Shaping a minibinder against an N-acetyltransferase domain-containing protein

The surface our binder covered was a stretch of beta sheet, with a loop at its edge and helices alongside, on an N-acetyltransferase domain-containing protein. It mixed arginines with aromatic and aliphatic side chains. Every structure and outcome here was computed, and nothing was measured in an assay.

The target sequence was: MQLELKPFKEATKEHYQLLLDADPSKEAISKYLDRSFCFEARKGTDLVGVFILLPTRPDTVEIVNVAVAETYQNRGIGTQLLEAALRWAADNSYKVVEIGTGSTSFGQLYLYQKCGFRIVGVDSDFFIEHYKEPIIENNLRLRDMIRLRKYLY

The starting minibinder, 79 residues long, was: MSDRDSPAFRAFLRALRRAARTREPVGWVPYPLVADAMTADEEYLLDVSSRMELAQHDGDDAAFERYRARYLAALRRIQ

In the starting model, the binder's Trp28 reached from a loop to target Phe126 and Arg147, among others. Its second helix set Tyr31 and Pro32 against target Leu54, and its third helix ran past target Arg57 and Pro58 toward Tyr151 and Tyr153. Each round applied mutations to the best binder so far, the working design.

In round one, Arg14Val/Leu33Lys/Arg51Gly/Leu54Pro seemed to diminish predicted affinity greatly. Binder Arg14 had formed a salt bridge with target Glu129, Leu33 had lain against target Phe126 and His130, and Arg51 and Leu54 had met target Pro58 and Asp59, respectively. The variant could not be placed reliably. Glycine and proline may have destabilized the third helix, though no single mutation could be blamed.

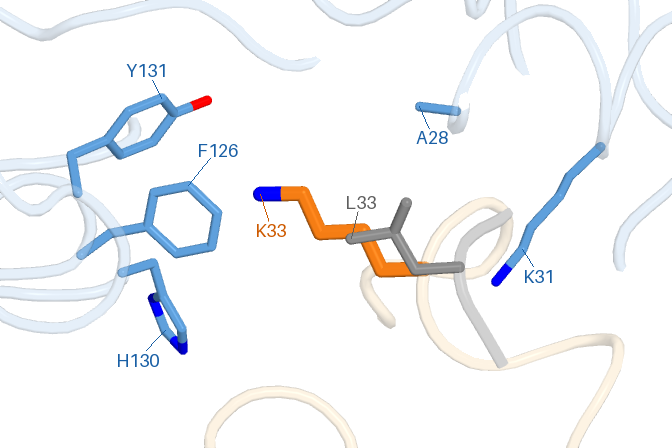
Leu33Lys is shown near target Ala28, Phe126 and His130, with the old side chain gray, the new one orange and target residues blue. Throughout, dashed lines are the polar contacts of just the one model drawn; the text goes by what most predictions agree on, which may be fewer bonds.

When Pro25Ala/Thr39Ser/Arg51Lys was introduced in round two, modelled binding was weakened. Of the original residues, only Arg51 had made steady contact, with target Pro58. The variant's position was uncertain, so the contacts left the cost of these mild-looking mutations unexplained.

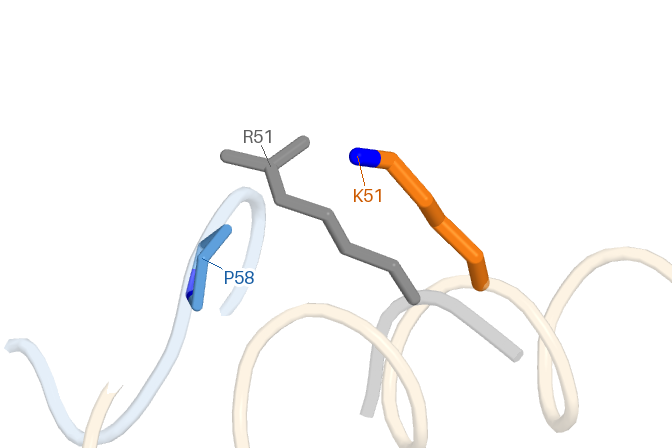
Arg51Lys is shown beside target Pro58.

What Pro7Glu/Thr39Asn/Leu54Arg/His57Arg did to predicted binding in round three was weaken it severely. Binder Leu54 had rested on target Asp59 and Tyr153, and His57 on target Tyr151. No dependable arrangement emerged afterward. Perhaps the added arginines suited neither those rings nor the positive charges nearby.

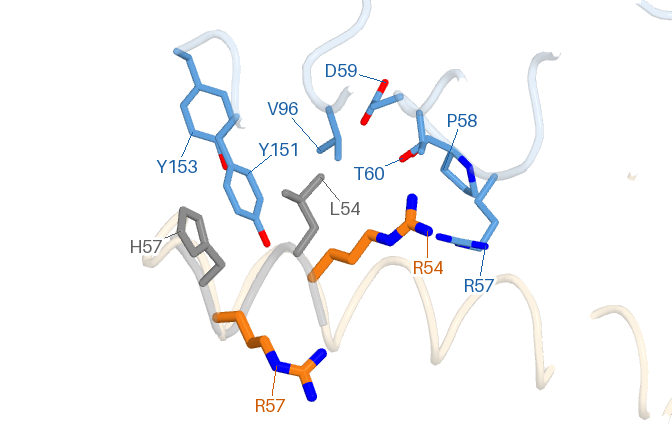
Leu54Arg/His57Arg is overlaid on the earlier pose, near target Asp59, Tyr151 and Tyr153.

For round four, consider Trp28Asn/Pro32Met/Leu46Asn. Relative to the working design, computed affinity was lowered. The small Asn28 kept target Arg147 but gave up Asp123, Phe126 and Met145, and Met32 lost the proline's contacts with target Tyr32, Leu54 and Val64. The binder shifted, and new hydrogen bonds, including one from Asn46 to the backbone of target Thr56, apparently could not repay the lost packing.

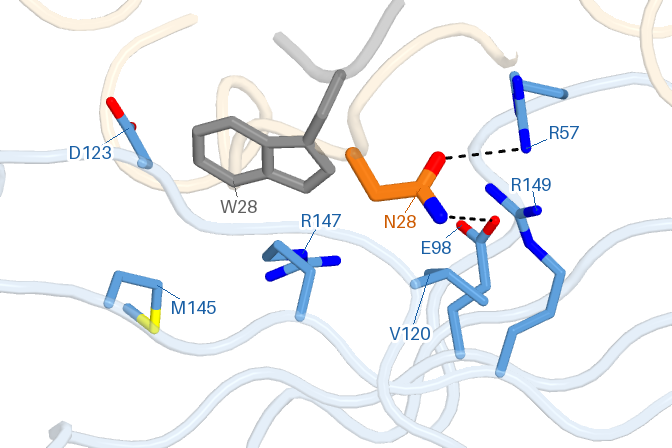
Trp28Asn is shown among target Asp123, Met145 and Arg147.

With Ala35Val engineered into the binder in round five, the target was predicted to find it a tighter partner. Alanine had only grazed target Arg35, whereas valine settled against it, plausibly because its extra methyl groups could reach the arginine's hydrocarbon stem. Elsewhere some packing was lost, but binder Glu53 gained a salt bridge to target Arg149. This became the working design.

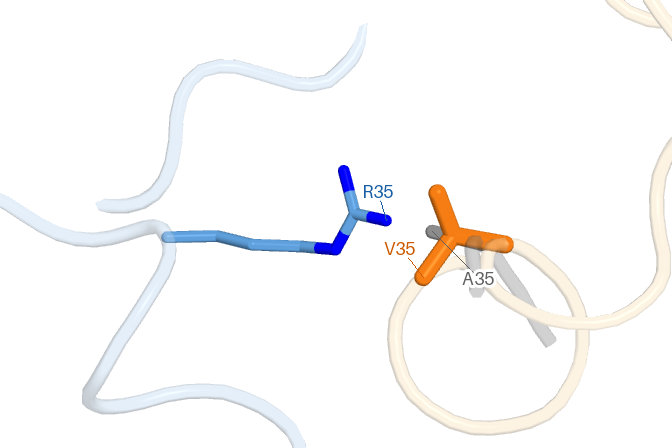
Ala35Val is shown beside target Arg35.

Judged against that design, the modelled hold of round six's Gly27Gln/Tyr31Gly/Arg51Lys/Glu53Ala variant was far looser. The backbone of binder Gly27 had hydrogen-bonded to target Arg57, Tyr31 had covered target Leu54 and Thr56, and Glu53 had paired with target Arg57 and Arg149. Removing both a ring and a charge may explain why no convincing complex remained.

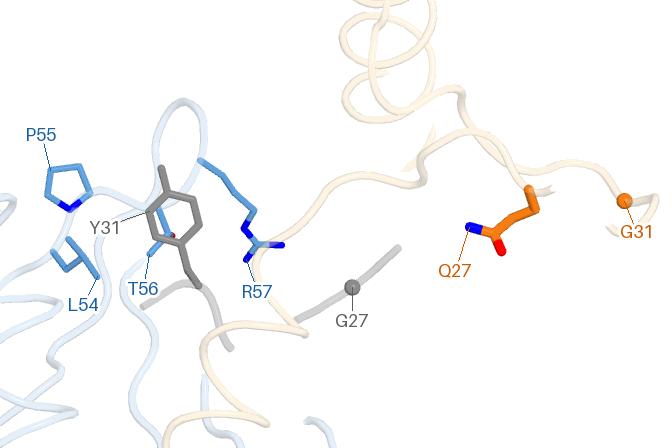
Gly27Gln/Tyr31Gly is overlaid on the earlier pose, near target Leu54, Thr56 and Arg57.

In round seven, Arg51Tyr appeared to diminish computed affinity. Tyrosine leaned on target Pro58 just as arginine had. The cost may have arisen elsewhere: although binder Arg14 regained its salt bridge to target Glu129, binder Gly27 and Leu46 lost target Arg57, and Tyr31 lost target Leu54.

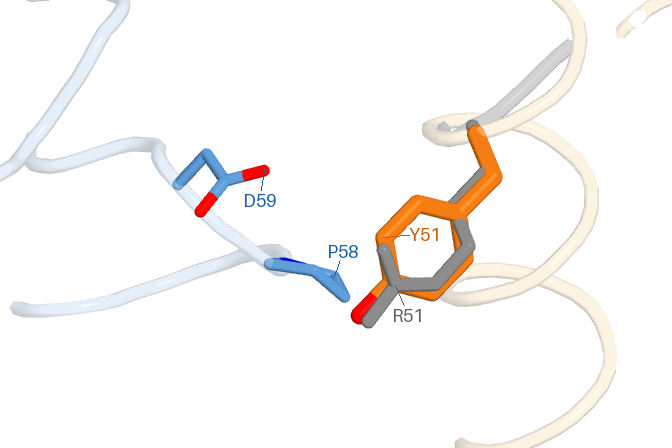
Arg51Tyr is shown beside target Pro58 and Asp59.

When Ser2Thr/Leu33Met/Asp36His was introduced in round eight, predicted binding was weakened. Position 2 made no lasting contact, and Met33 added target Phe126 to the leucine's contact with His130. His36 met target Lys31 in place of the aspartate's salt bridge to target Arg35. Losing that charge pair was a plausible cause, though it was not tested alone.

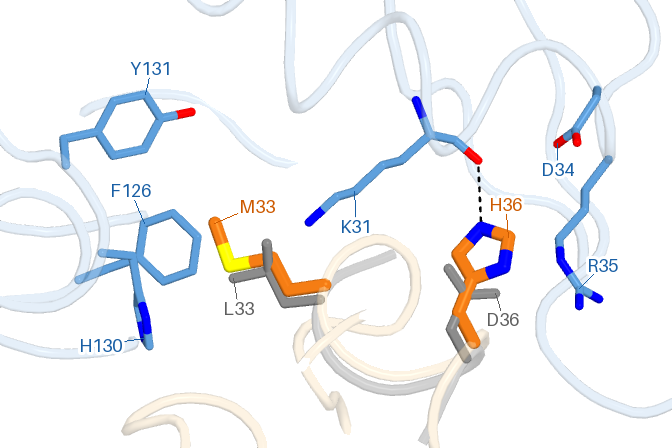
Leu33Met/Asp36His is shown with target Lys31, Arg35, Phe126 and His130.

What Glu53Tyr did in round nine was weaken modelled binding sharply. Glutamate had formed salt bridges with target Arg57 and Arg149. Tyrosine lay against both and hydrogen-bonded to Arg149, but in this setting a neutral ring seemed a poor exchange for the negative charge.

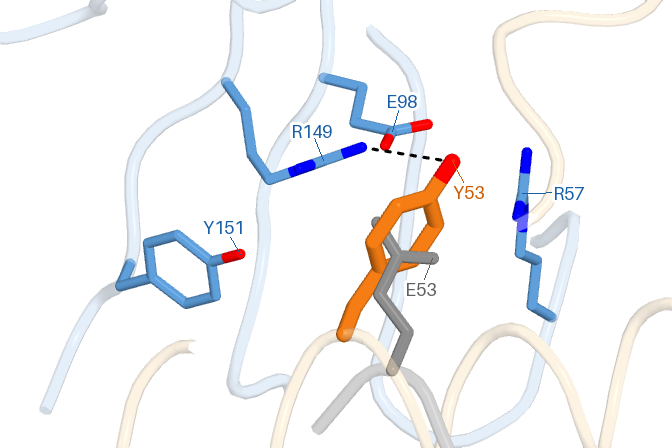
Glu53Tyr is shown with target Arg57, Arg149 and Tyr151.

For round ten, consider Arg21Asn/Arg51Tyr/Glu53Tyr/Glu65Asp. Predicted affinity was raised, and all four mutations entered the working design. Tyr51 still met target Pro58, but Tyr53 now hydrogen-bonded to target Arg57 and Thr60 and nestled among Arg57, Val96, Arg149 and Tyr151. Binder Ser49 and the Val26 backbone also gained hydrogen bonds to target Arg57, and binder Arg14 recovered its salt bridge.

Each tyrosine had been harmful alone, and positions 21 and 65 had no steady contact before or after. A better-seated ring may have made up for the lost charge, but the gain belonged to the combination.

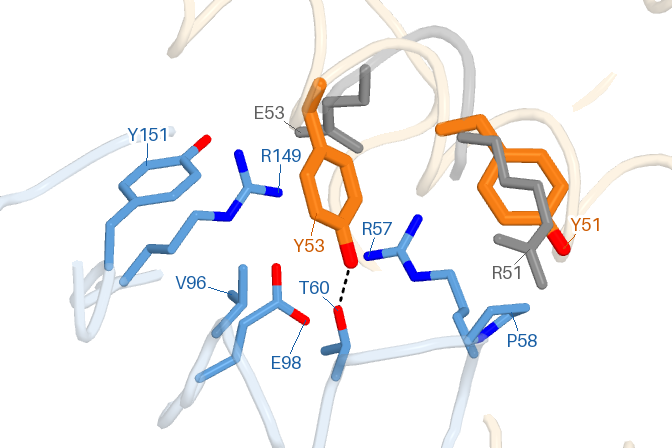
Arg51Tyr/Glu53Tyr is shown with target Arg57, Pro58, Thr60, Val96, Arg149 and Tyr151.

With Leu33Tyr/Ser50Ile/Leu54Met/Asp58Ile built in for round eleven, the target was expected to find the binder a much looser partner. Binder Ser50 had hydrogen-bonded to the backbone of target Pro58, and Asp58 to target Tyr153. Isoleucine side chains can make neither bond, which may have mattered, but the variant's placement was too uncertain to tell.

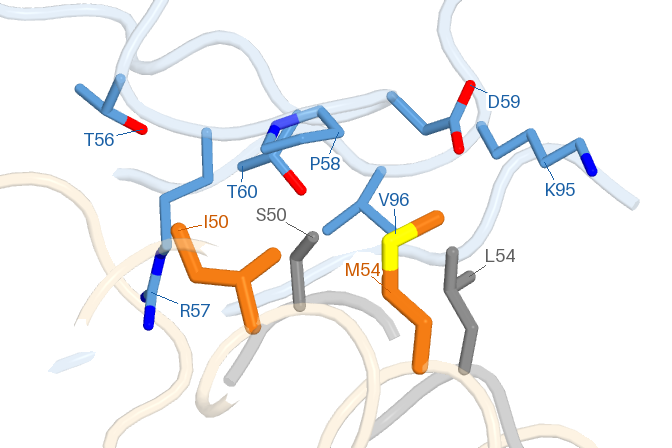
Ser50Ile/Leu54Met is overlaid on the earlier pose, near target Arg57, Pro58, Asp59 and Lys95.

Judged against the working design, the predicted hold of round twelve's Ala11Tyr/Arg14Glu/Val26Leu/Leu54Arg variant was much looser. Binder Arg14 had paired with target Glu129, which a glutamate would tend to repel. Binder Leu54 had fitted among target Asp59, Lys95, Tyr151 and Tyr153. As in round three, a variant with arginine there had no clear docking position, though again other mutations came with it.

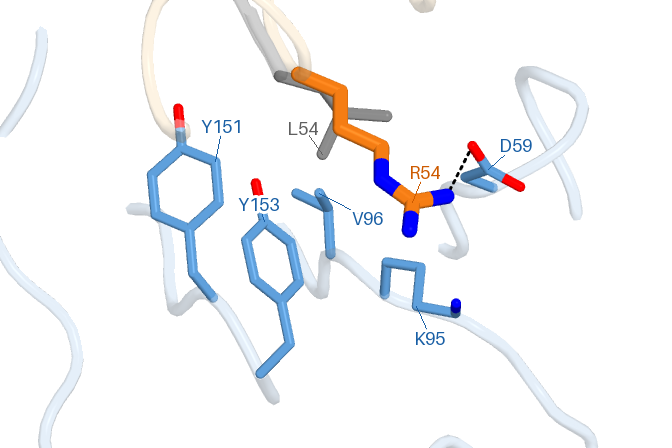
Leu54Arg is shown among target Asp59, Lys95, Tyr151 and Tyr153.

In round thirteen, Ala11Ser seemed to leave computed affinity intact. Alanine had merely brushed target His130, and serine made no persistent contact, so there was probably little to lose. The working design stayed as it was.

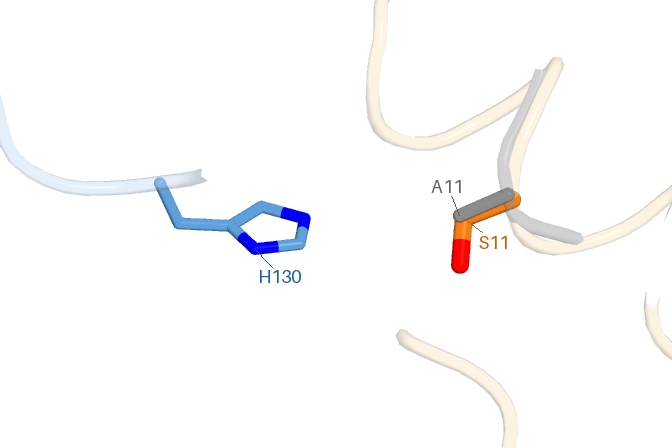
Ala11Ser is shown near target His130.

When Ala11Ser/Thr22Ser/Tyr71Phe was introduced in round fourteen, predicted binding was improved, and all three mutations were kept. Ser11 skimmed target His130 as alanine had, while positions 22 and 71 remained without steady contacts. Binder Trp28 gained a hydrogen bond to target Glu62, suggesting an indirect adjustment, but the mutated residues' own contacts did not explain the gain.

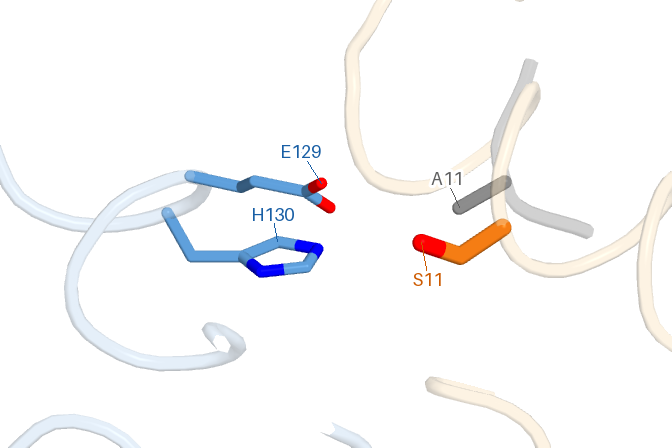
Ala11Ser is shown near target Glu129 and His130.

What Trp28Phe/Pro32Tyr/His57Phe did to modelled binding in round fifteen was leave it about as it was. Phe28 kept target Arg147 but lost Glu62 and Phe126. The binder's new Tyr32 added target Val64 to the proline's contacts, and Phe57 met target Tyr151 and Tyr153 as histidine had. Gains and losses may have cancelled, and the mutations were not adopted.

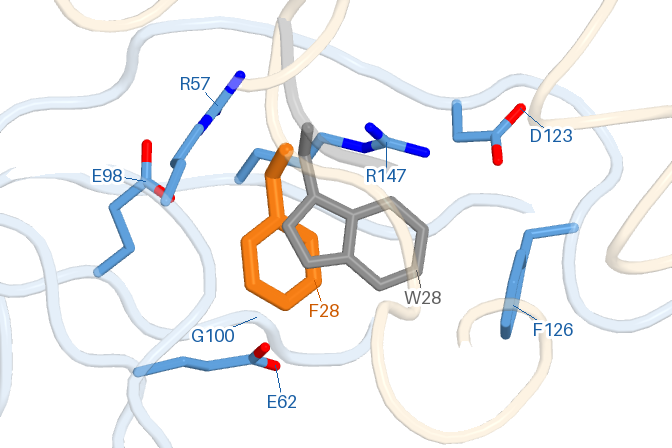
Trp28Phe is shown among target Glu62, Phe126 and Arg147.

For round sixteen, consider Ala8Gln/Asp47Leu/Tyr51Met/His57Leu. Relative to the working design, predicted affinity was lowered steeply. Binder Asp47 and Tyr51 had both touched target Pro58, and His57 had rested against target Tyr151 and Tyr153. No trustworthy complex emerged, so it was only an inference that these sites needed particular shapes more than added hydrophobicity.

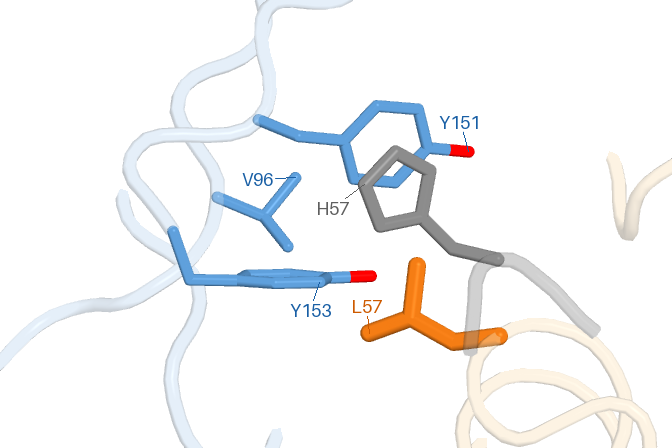
His57Leu is shown with target Val96, Tyr151 and Tyr153.

The best design overall was therefore that of round fourteen, predicted to bind far better than the start. It carried Ala11Ser/Arg21Asn/Thr22Ser/Ala35Val/Arg51Tyr/Glu53Tyr/Glu65Asp/Tyr71Phe, and its interface was modelled with confidence.

Its sequence was: MSDRDSPAFRSFLRALRRAANSREPVGWVPYPLVVDAMTADEEYLLDVSSYMYLAQHDGDDAAFDRYRARFLAALRRIQ

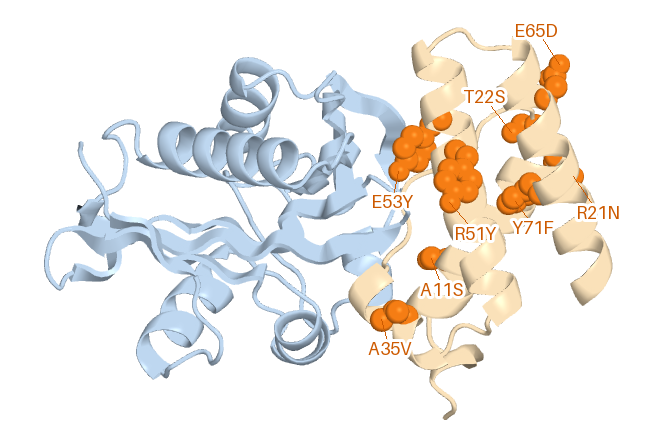
The whole complex is shown with the target pale blue, the binder pale orange and side chains changed from the start as orange spheres.

So what did this target want? The predictions favored a binder that surrounded target Arg57 with hydrogen bonds, from the backbone at positions 26 and 27 and from Ser49 and Tyr53. Along the binder's third helix, they favored a small hydrogen-bonding residue at 50, leucine at 54, a ring at 57 and a polar partner for target Tyr153 at 58. Tyrosines at 51 and 53 were favored only together and with their accompanying mutations; taken singly, arginine and glutamate did better.

Elsewhere on the binder, the predictions favored aromatic residues at 28 and 31, a ring at 32, valine at 35 and aspartate at 36 against target Arg35, and arginine at 14 opposite target Glu129. Only the valine's benefit was isolated, so the other preferences were inferred from contacts and grouped mutations. The predictions disfavored variants that put glycine and proline in the third helix, placed arginine at 54, stripped away interface rings, or traded hydrogen-bonding side chains for greasy ones.